Side-chain swaps in a nanobody against a bacterial lineage-specific thermal regulator protein

The starting design was a 113-residue nanobody modelled against a largely helical patch of the bacterial lineage-specific thermal regulator protein. All structures and binding outcomes described here were computed rather than measured.

Target sequence: MATENLEKEMNRGFLQLVILIVLETPMYGYMMMKNMQEKGAVIEESTLYPLMRRLESQGLLTSRWDTSENKARKYYQITEEGKVVRDKLADIVRKQFMLVEKLKGGDIK

Starting nanobody: DVQLQASGGGSVQAGGSLRLSCVASQNISDIGLRGWYRQVPGSQRERVALILEDFTTVAGSVEGRFTISRDNAKNSIYLQMNNLKPEDSAVYYCRAVNYRDYWGQGTQVTVSS

This is the structural model for those sequences.
Amino acid sequence: MATENLEKEMNRGFLQLVILIVLETPMYGYMMMKNMQEKGAVIEESTLYPLMRRLESQGLLTSRWDTSENKARKYYQITEEGKVVRDKLADIVRKQFMLVEKLKGGDIK
Amino acid sequence: DVQLQASGGGSVQAGGSLRLSCVASQNISDIGLRGWYRQVPGSQRERVALILEDFTTVAGSVEGRFTISRDNAKNSIYLQMNNLKPEDSAVYYCRAVNYRDYWGQGTQVTVSS
């Protein structure tokens, strides 16, 4: 019951990192959802777009409109500053995983 | 529209310290990424330090010497620059992002050997 809410809370920060990783390659929202799903990361549209807009407003993503082929699609891509933040977040996640493993082994020093 | 005013530059001897300030014209608590950049004439502007909420990082060339901080009550960010070297001489610009880029006018830092 409460586990689903806790999972969403834990995933919000992690999903932002995943978005920053995936958007090394420019993508529009549908491409992103498909790409993430193929790699085992299921994300709802209602979660993905607000996160992308927030990351853009913060300067970690940029976007461009592409109107070729008679369709308007908004492509997102990580910025250079976004790459710096991404790499630091990835290191934080790695360290958090190592901490969890250490605590499960009972090594508290 | 947000306007940024940078200050605190000047001339110092190598090994000295300076503290740069950047004051925003309005509350920037909803502003995303903020930072300091520097530019030597004829070169591209380079990133020196970034702050996003409590997350901070500095360029490798200034690690251990420069620290970025914020004071949201004063709508300000700061760059504390210690153990300055001649290669740190540049015009320093502050930046704030909220969909749009906002840049300060720059403040000159000159470090003599």

Numbering runs sequentially along each chain, without an antibody scheme, and all swaps were in the binder. Target Glu81 formed a salt bridge with binder Arg95 and a hydrogen bond with framework Tyr37. In CDR1, Leu33 touched the same glutamate and shared a backbone hydrogen bond with target Gln58. In CDR2, Leu50 lay against target Glu81 and Val84, Leu52 against target Gln58, and Phe55 against target Val85 and Lys88, while Glu53 paired with target Arg54. In CDR3, Val97 covered target Gln58 and Gly59, and Tyr99 met target Glu56 and Ser57. Each trial was compared with the parent, the best design up to that point.

1. Gly32Tyr and Leu52Thr replaced a glycine that grazed target Gln58 and a leucine that rested on it. The pair was predicted to be strongly deleterious and was discarded. The variant could not be placed reliably, so no contacts were available to explain the result.

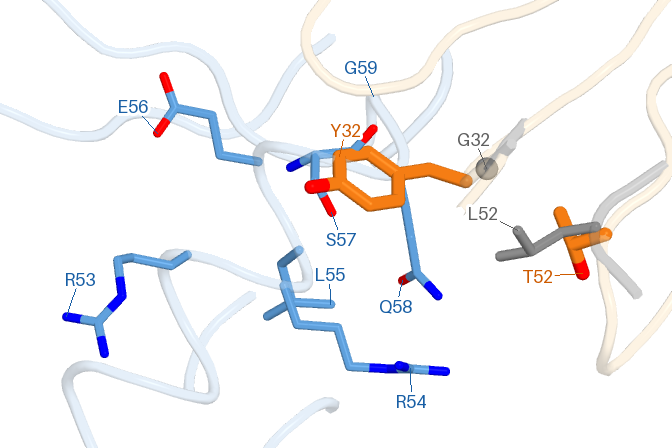
Gly32Tyr and Leu52Thr overlaid on the parent's pose near target residues Arg53 to Gly59, with old side chains gray, new ones orange and target residues blue. Each close-up shows one of several predicted models, with close polar atoms joined by dashes; the text counts only contacts that most of the models share.

2. Phe55Ile and Tyr99Asn removed two aromatic rings, the first touching target Val85 and Lys88, the second target Glu56 and Ser57. This trial was predicted to be beneficial and became the parent. Ile55 met target Lys88 and Leu89, Asn99 kept a backbone bond to target Ser57, and binder Ile31 gained a backbone hydrogen bond to target Gln58. Smaller side chains may have let the loops settle, although neither swap was tested alone.

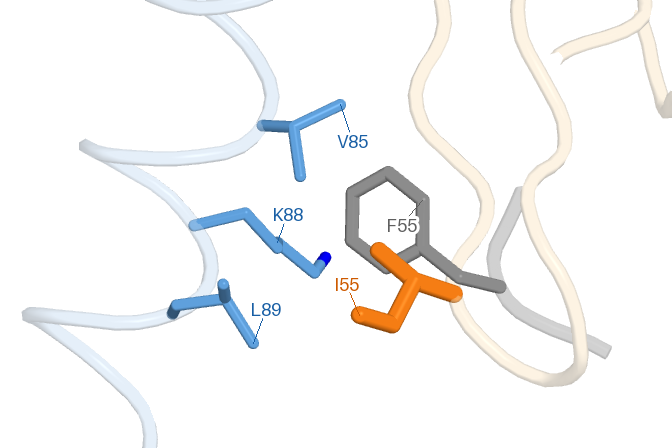
Phe55Ile beside target Val85, Lys88 and Leu89.

3. Ile31Asp changed a residue whose backbone bonded to target Gln58, and Arg34Lys one without a lasting target contact. The predicted effect was neutral, and the parent stayed. Asp31 kept the bond and added a salt bridge to target Arg54, which perhaps only repaid the cost of stripping water from the charges.

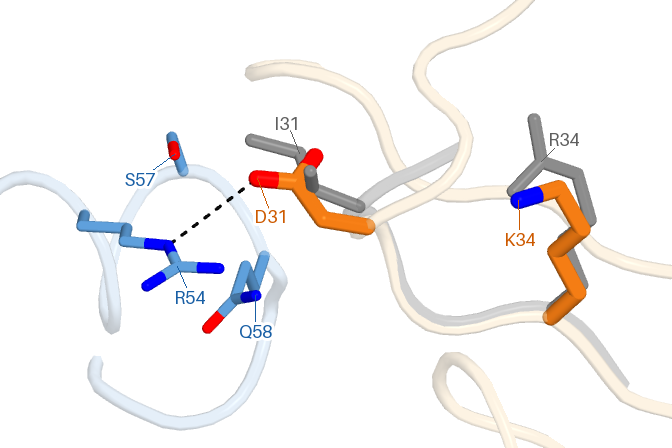
Ile31Asp and Arg34Lys with target Arg54, Ser57 and Gln58.

4. Ile31Asp returned with Gly32Phe, at positions that respectively bonded to and brushed target Gln58. Predicted to be beneficial, both swaps were carried forward. Asp31 kept the backbone bond, while Phe32 found no stable target partner. Binder Arg47 gained a salt bridge to target Glu81, and binder Asn98 a hydrogen bond to target Ser57. Binder Leu33 traded its backbone bond with target Gln58 for packing, and binder Leu52 and Val97 released target Leu60 and Gly59, respectively. Comparison with trial 3 suggested that Phe32 helped by reshaping CDR1, though the absence of Arg34Lys could also have mattered.

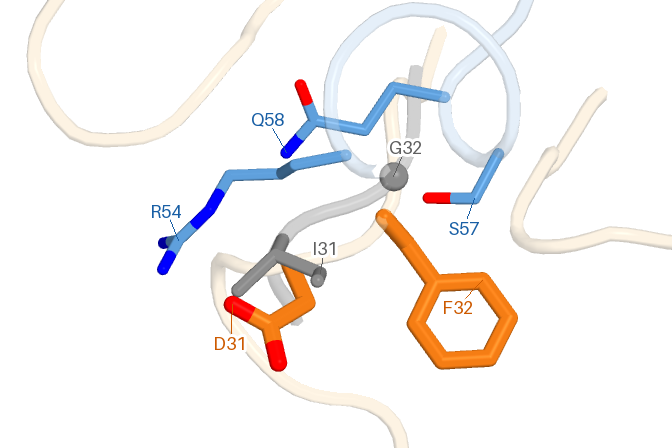
Ile31Asp and Gly32Phe with target Arg54, Ser57 and Gln58.

5. Glu53Gly removed a side chain that by now had no consistent partner, and Asn99Gly one that lay against target Ser57. The trial was predicted to be neutral and was not adopted. Gly99 retained the backbone bond to target Ser57, suggesting that the main chain mattered most there. Binder Arg47 lost its salt bridge to target Glu81.

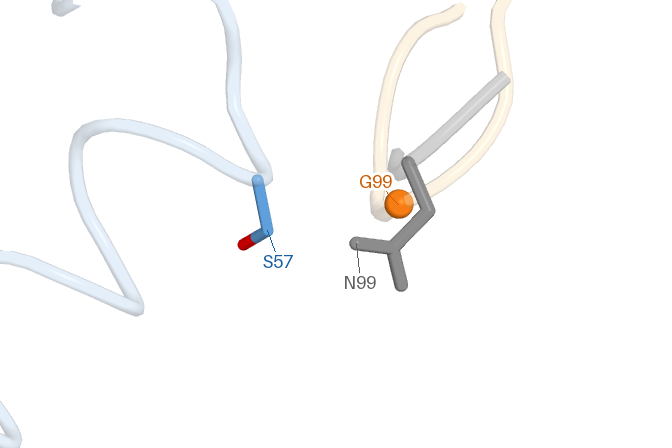
Asn99Gly beside target Ser57.

6. Asp30Asn and Leu52Ile altered two neighbours of target Gln58, the aspartate only just in contact. The combination was predicted to be strongly deleterious, leaving the parent in place. Asn30 had no lasting contact, and Ile52 shifted to target Leu60 and Val85. Binder Asp31 lost its bond to target Gln58, and binder Leu33 left target Gln58 and Glu81, which binder Arg34 engaged instead. This rearrangement of CDR1 was a likely cause.

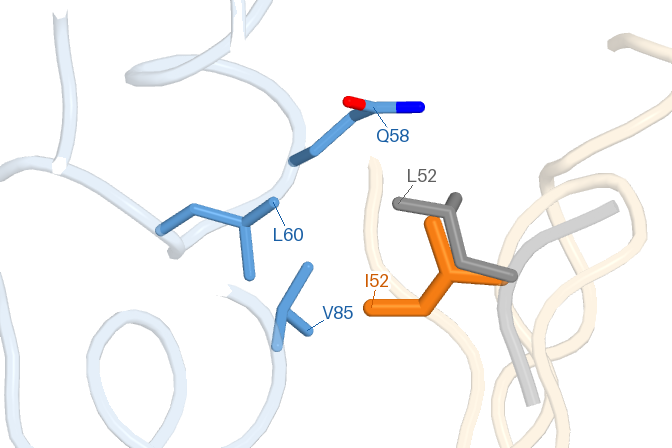
Leu52Ile with target Gln58, Leu60 and Val85.

7. Leu50Tyr enlarged a residue lying on target Glu81 and Val84, and Ile55Lys charged one lying on target Lys88 and Leu89. These swaps were predicted to be strongly deleterious and were dropped. No dependable binding pose emerged. The ring may have crowded the helix, or the new lysine may have been repelled by target Lys88.

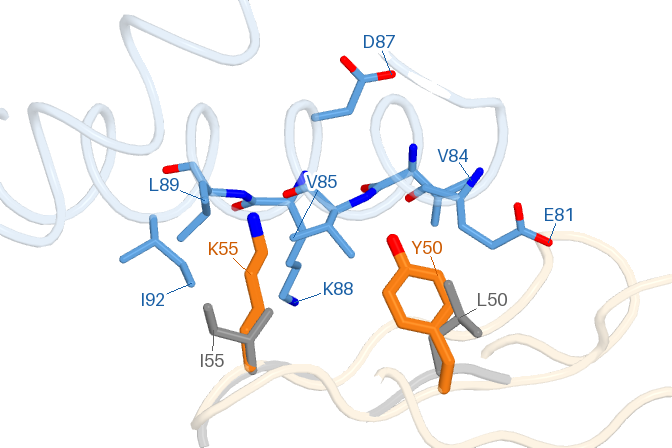
Leu50Tyr and Ile55Lys overlaid on the parent's pose, with target residues including Glu81, Val84, Lys88 and Leu89.

8. Asp30Thr and Thr56Asn changed residues in glancing contact with target Gln58 and Lys88, respectively. The prediction was strongly deleterious, and neither was kept. Asn56 still grazed target Lys88, Thr30 had no regular partner, and binder Leu50 reached target Val85. As in trial 6, binder Asp31 and Leu33 lost contacts while binder Arg34 bonded to the backbone of target Gln58, pointing to the shared loss of Asp30.

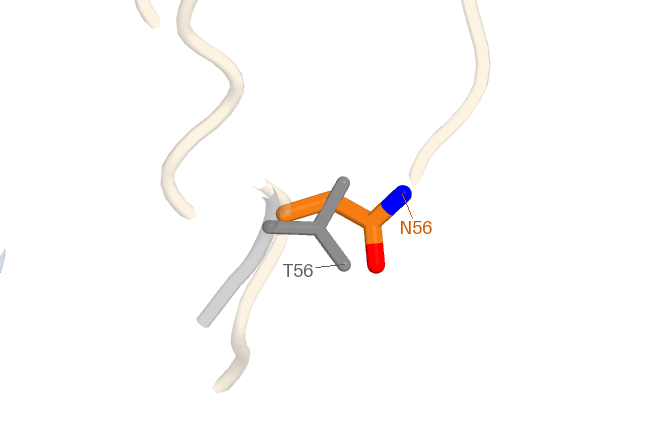
Thr56Asn, with no target residue near enough to be drawn.

9. Asp30Tyr replaced the same aspartate beside target Gln58, and Thr57Ser trimmed a residue resting on target Val84. This pair was also predicted to be strongly deleterious and was set aside. Ser57 moved to target Lys88, Tyr30 held no contact, and binder Asp31 and Leu33 suffered the same losses again. Asp30 therefore probably supported the shape of CDR1, although it was never swapped alone.

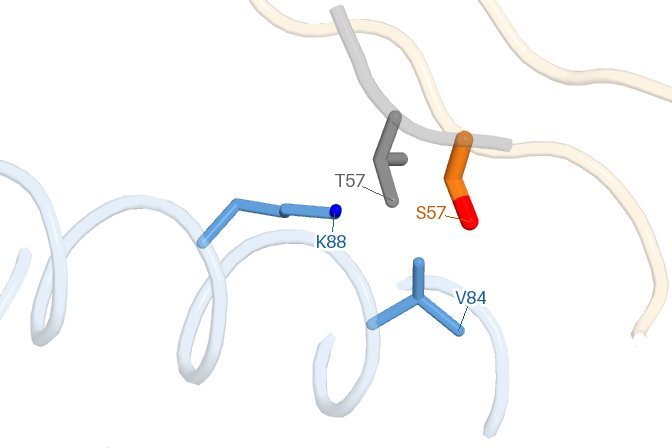
Thr57Ser with target Val84 and Lys88.

10. Val97Asn and Asn99Gln altered CDR3 residues seated against target Gln58 and Ser57, respectively. The result was predicted to be deleterious, so the parent remained. Gln99 kept only the backbone bond, and Asn97 merely skimmed target Ser57, Gln58 and Gly59. Looser packing probably accounted for the decline.

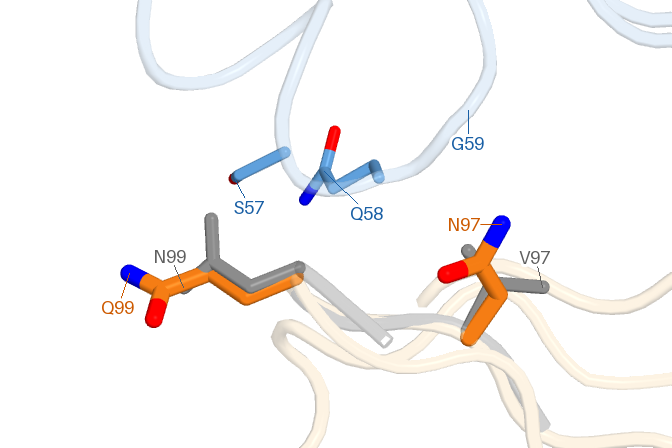
Val97Asn and Asn99Gln with target Ser57, Gln58 and Gly59.

11. Leu33Tyr changed a residue touching target Gln58, Leu60 and Glu81, and Leu52Met one touching target Gln58. Together they were predicted to be strongly deleterious and were not retained. With no trustworthy pose, the cause remained open; a poorly accommodated hydroxyl or a more flexible methionine could have contributed.

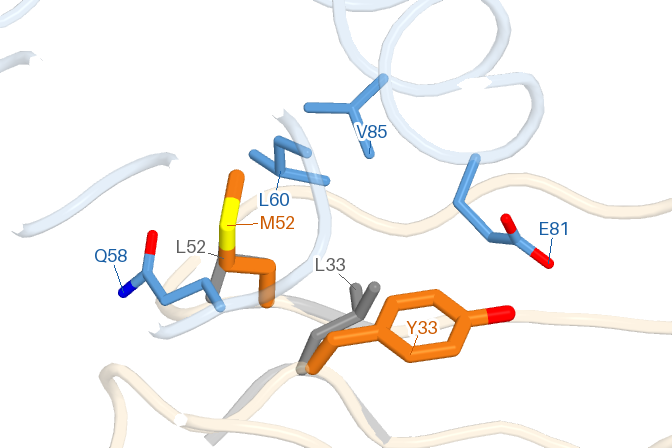
Leu33Tyr and Leu52Met overlaid on the parent's pose near target Gln58, Leu60, Glu81 and Val85.

12. Leu33Phe revisited the position against target Gln58, Leu60 and Glu81, while Leu50Ile changed the one against target Glu81 and Val84. The outcome was predicted to be neutral, and the parent was kept. Phe33 preserved leucine's partners, suggesting room for a nonpolar ring, whereas Ile50 only brushed target Val84 and Val85. Binder Tyr37 gained packing against target Glu81, possibly offsetting contacts lost by binder Thr57 and Asn98.

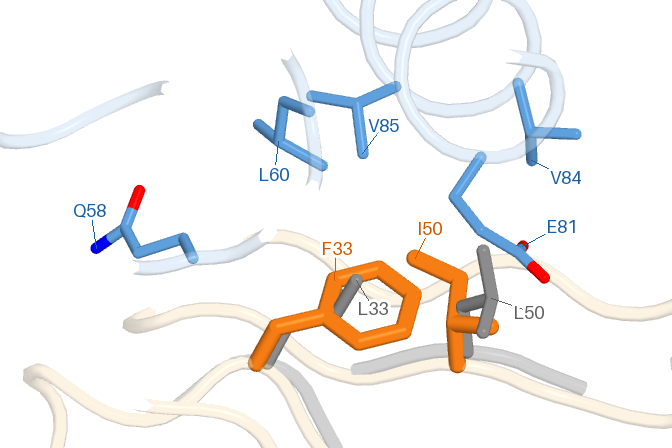
Leu33Phe and Leu50Ile with target Gln58, Leu60, Glu81, Val84 and Val85.

13. Asp31Gln and Val97Asn replaced residues that engaged target Gln58 through a backbone bond and packing, respectively. The variant was predicted to be deleterious and went no further. Gln31 preserved the bond, but Asn97 again made only faint contacts. Taken with trial 10, this suggested that compact, nonpolar valine suited the position better than an amide.

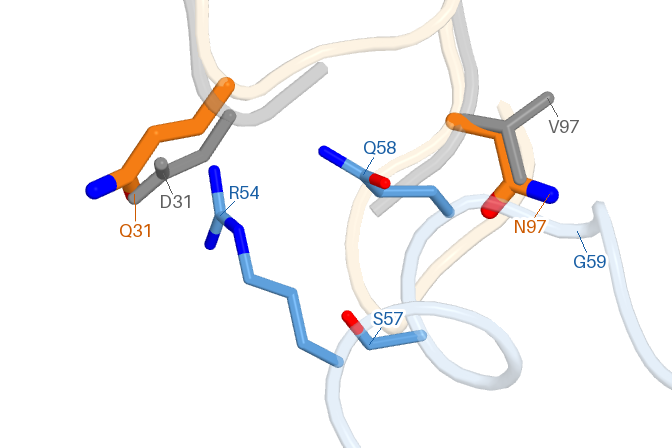
Val97Asn and Asp31Gln with target Arg54, Ser57, Gln58 and Gly59.

14. Asp31Pro changed a residue bonded to target Gln58, and Arg95Met a salt-bridge partner of target Glu81. Predicted to be strongly deleterious, the swaps were discarded. The binder's placement was uncertain. Proline restricts the backbone and lacks an amide hydrogen, and methionine cannot form a salt bridge, so either could have been responsible.

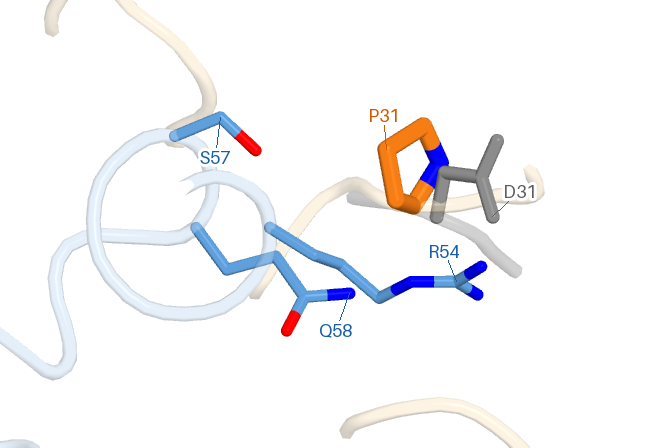
Asp31Pro overlaid on the parent's pose near target Arg54, Ser57 and Gln58.

15. Leu33Ser shortened the side chain spanning target Gln58, Leu60 and Glu81, and Asn99His replaced the one against target Ser57. The predicted effect was strongly deleterious, and the parent stood. His99 kept the old contacts, whereas Ser33 reached only target Gln58, making lost hydrophobic bulk at position 33 the likelier cause.

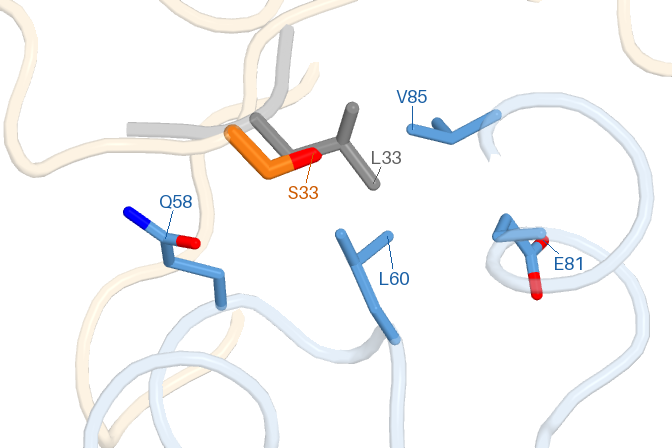
Leu33Ser with target Gln58, Leu60, Glu81 and Val85.

16. Thr57Val replaced a residue resting on target Val84, and Asn98Trp one hydrogen-bonded to target Ser57. The pair was predicted to be beneficial and was adopted. Val57 touched target Val84 and Lys88, Trp98 spread across target Arg54, Ser57 and Gln58, and binder Asn99 exchanged packing for a further hydrogen bond to target Ser57. Both swaps plausibly buried more nonpolar surface, but their contributions were not separated.

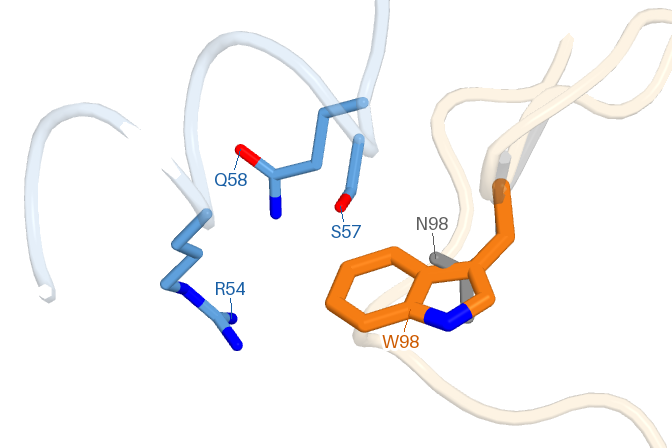
Asn98Trp with target Arg54, Ser57 and Gln58.

The best design came from trial 16 and carried Ile31Asp, Gly32Phe, Phe55Ile, Thr57Val, Asn98Trp and Tyr99Asn. It was predicted to be far better than the start, with a confidently modelled interface.

Final nanobody: DVQLQASGGGSVQAGGSLRLSCVASQNISDDFLRGWYRQVPGSQRERVALILEDITVVAGSVEGRFTISRDNAKNSIYLQMNNLKPEDSAVYYCRAVWNRDYWGQGTQVTVSS

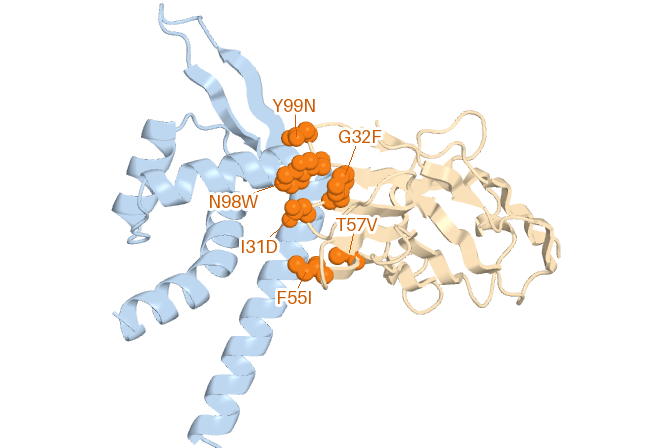
The whole final complex, with the target pale blue, the binder pale orange and side chains that differ from the start as orange spheres.

Overall, the predictions favored charged and polar partners for target Glu81 (binder Arg95, Arg47 and Tyr37), with leucine or phenylalanine at binder position 33 alongside. The target helix bearing Val84, Lys88 and Leu89 suited aliphatic side chains at binder positions 50, 55 and 57. Around target Arg54, Ser57 and Gln58, the favored arrangement combined nonpolar cover from binder Leu52, Val97 and Trp98 with backbone hydrogen bonds from positions 31 and 99. Binder Asp31 and Glu53 formed salt bridges with target Arg54 in the final model, although neither bridge was shown to be necessary. Binder Asp30 and Phe32 appeared worth keeping for loop shape.

Because swaps came in pairs, the features to avoid were inferred. The predictions disfavored designs that replaced binder Asp30 or Leu52, put serine or tyrosine at position 33, or put asparagine at 97. They also disfavored tyrosine at 50 combined with lysine at 55, and proline at 31 combined with loss of Arg95.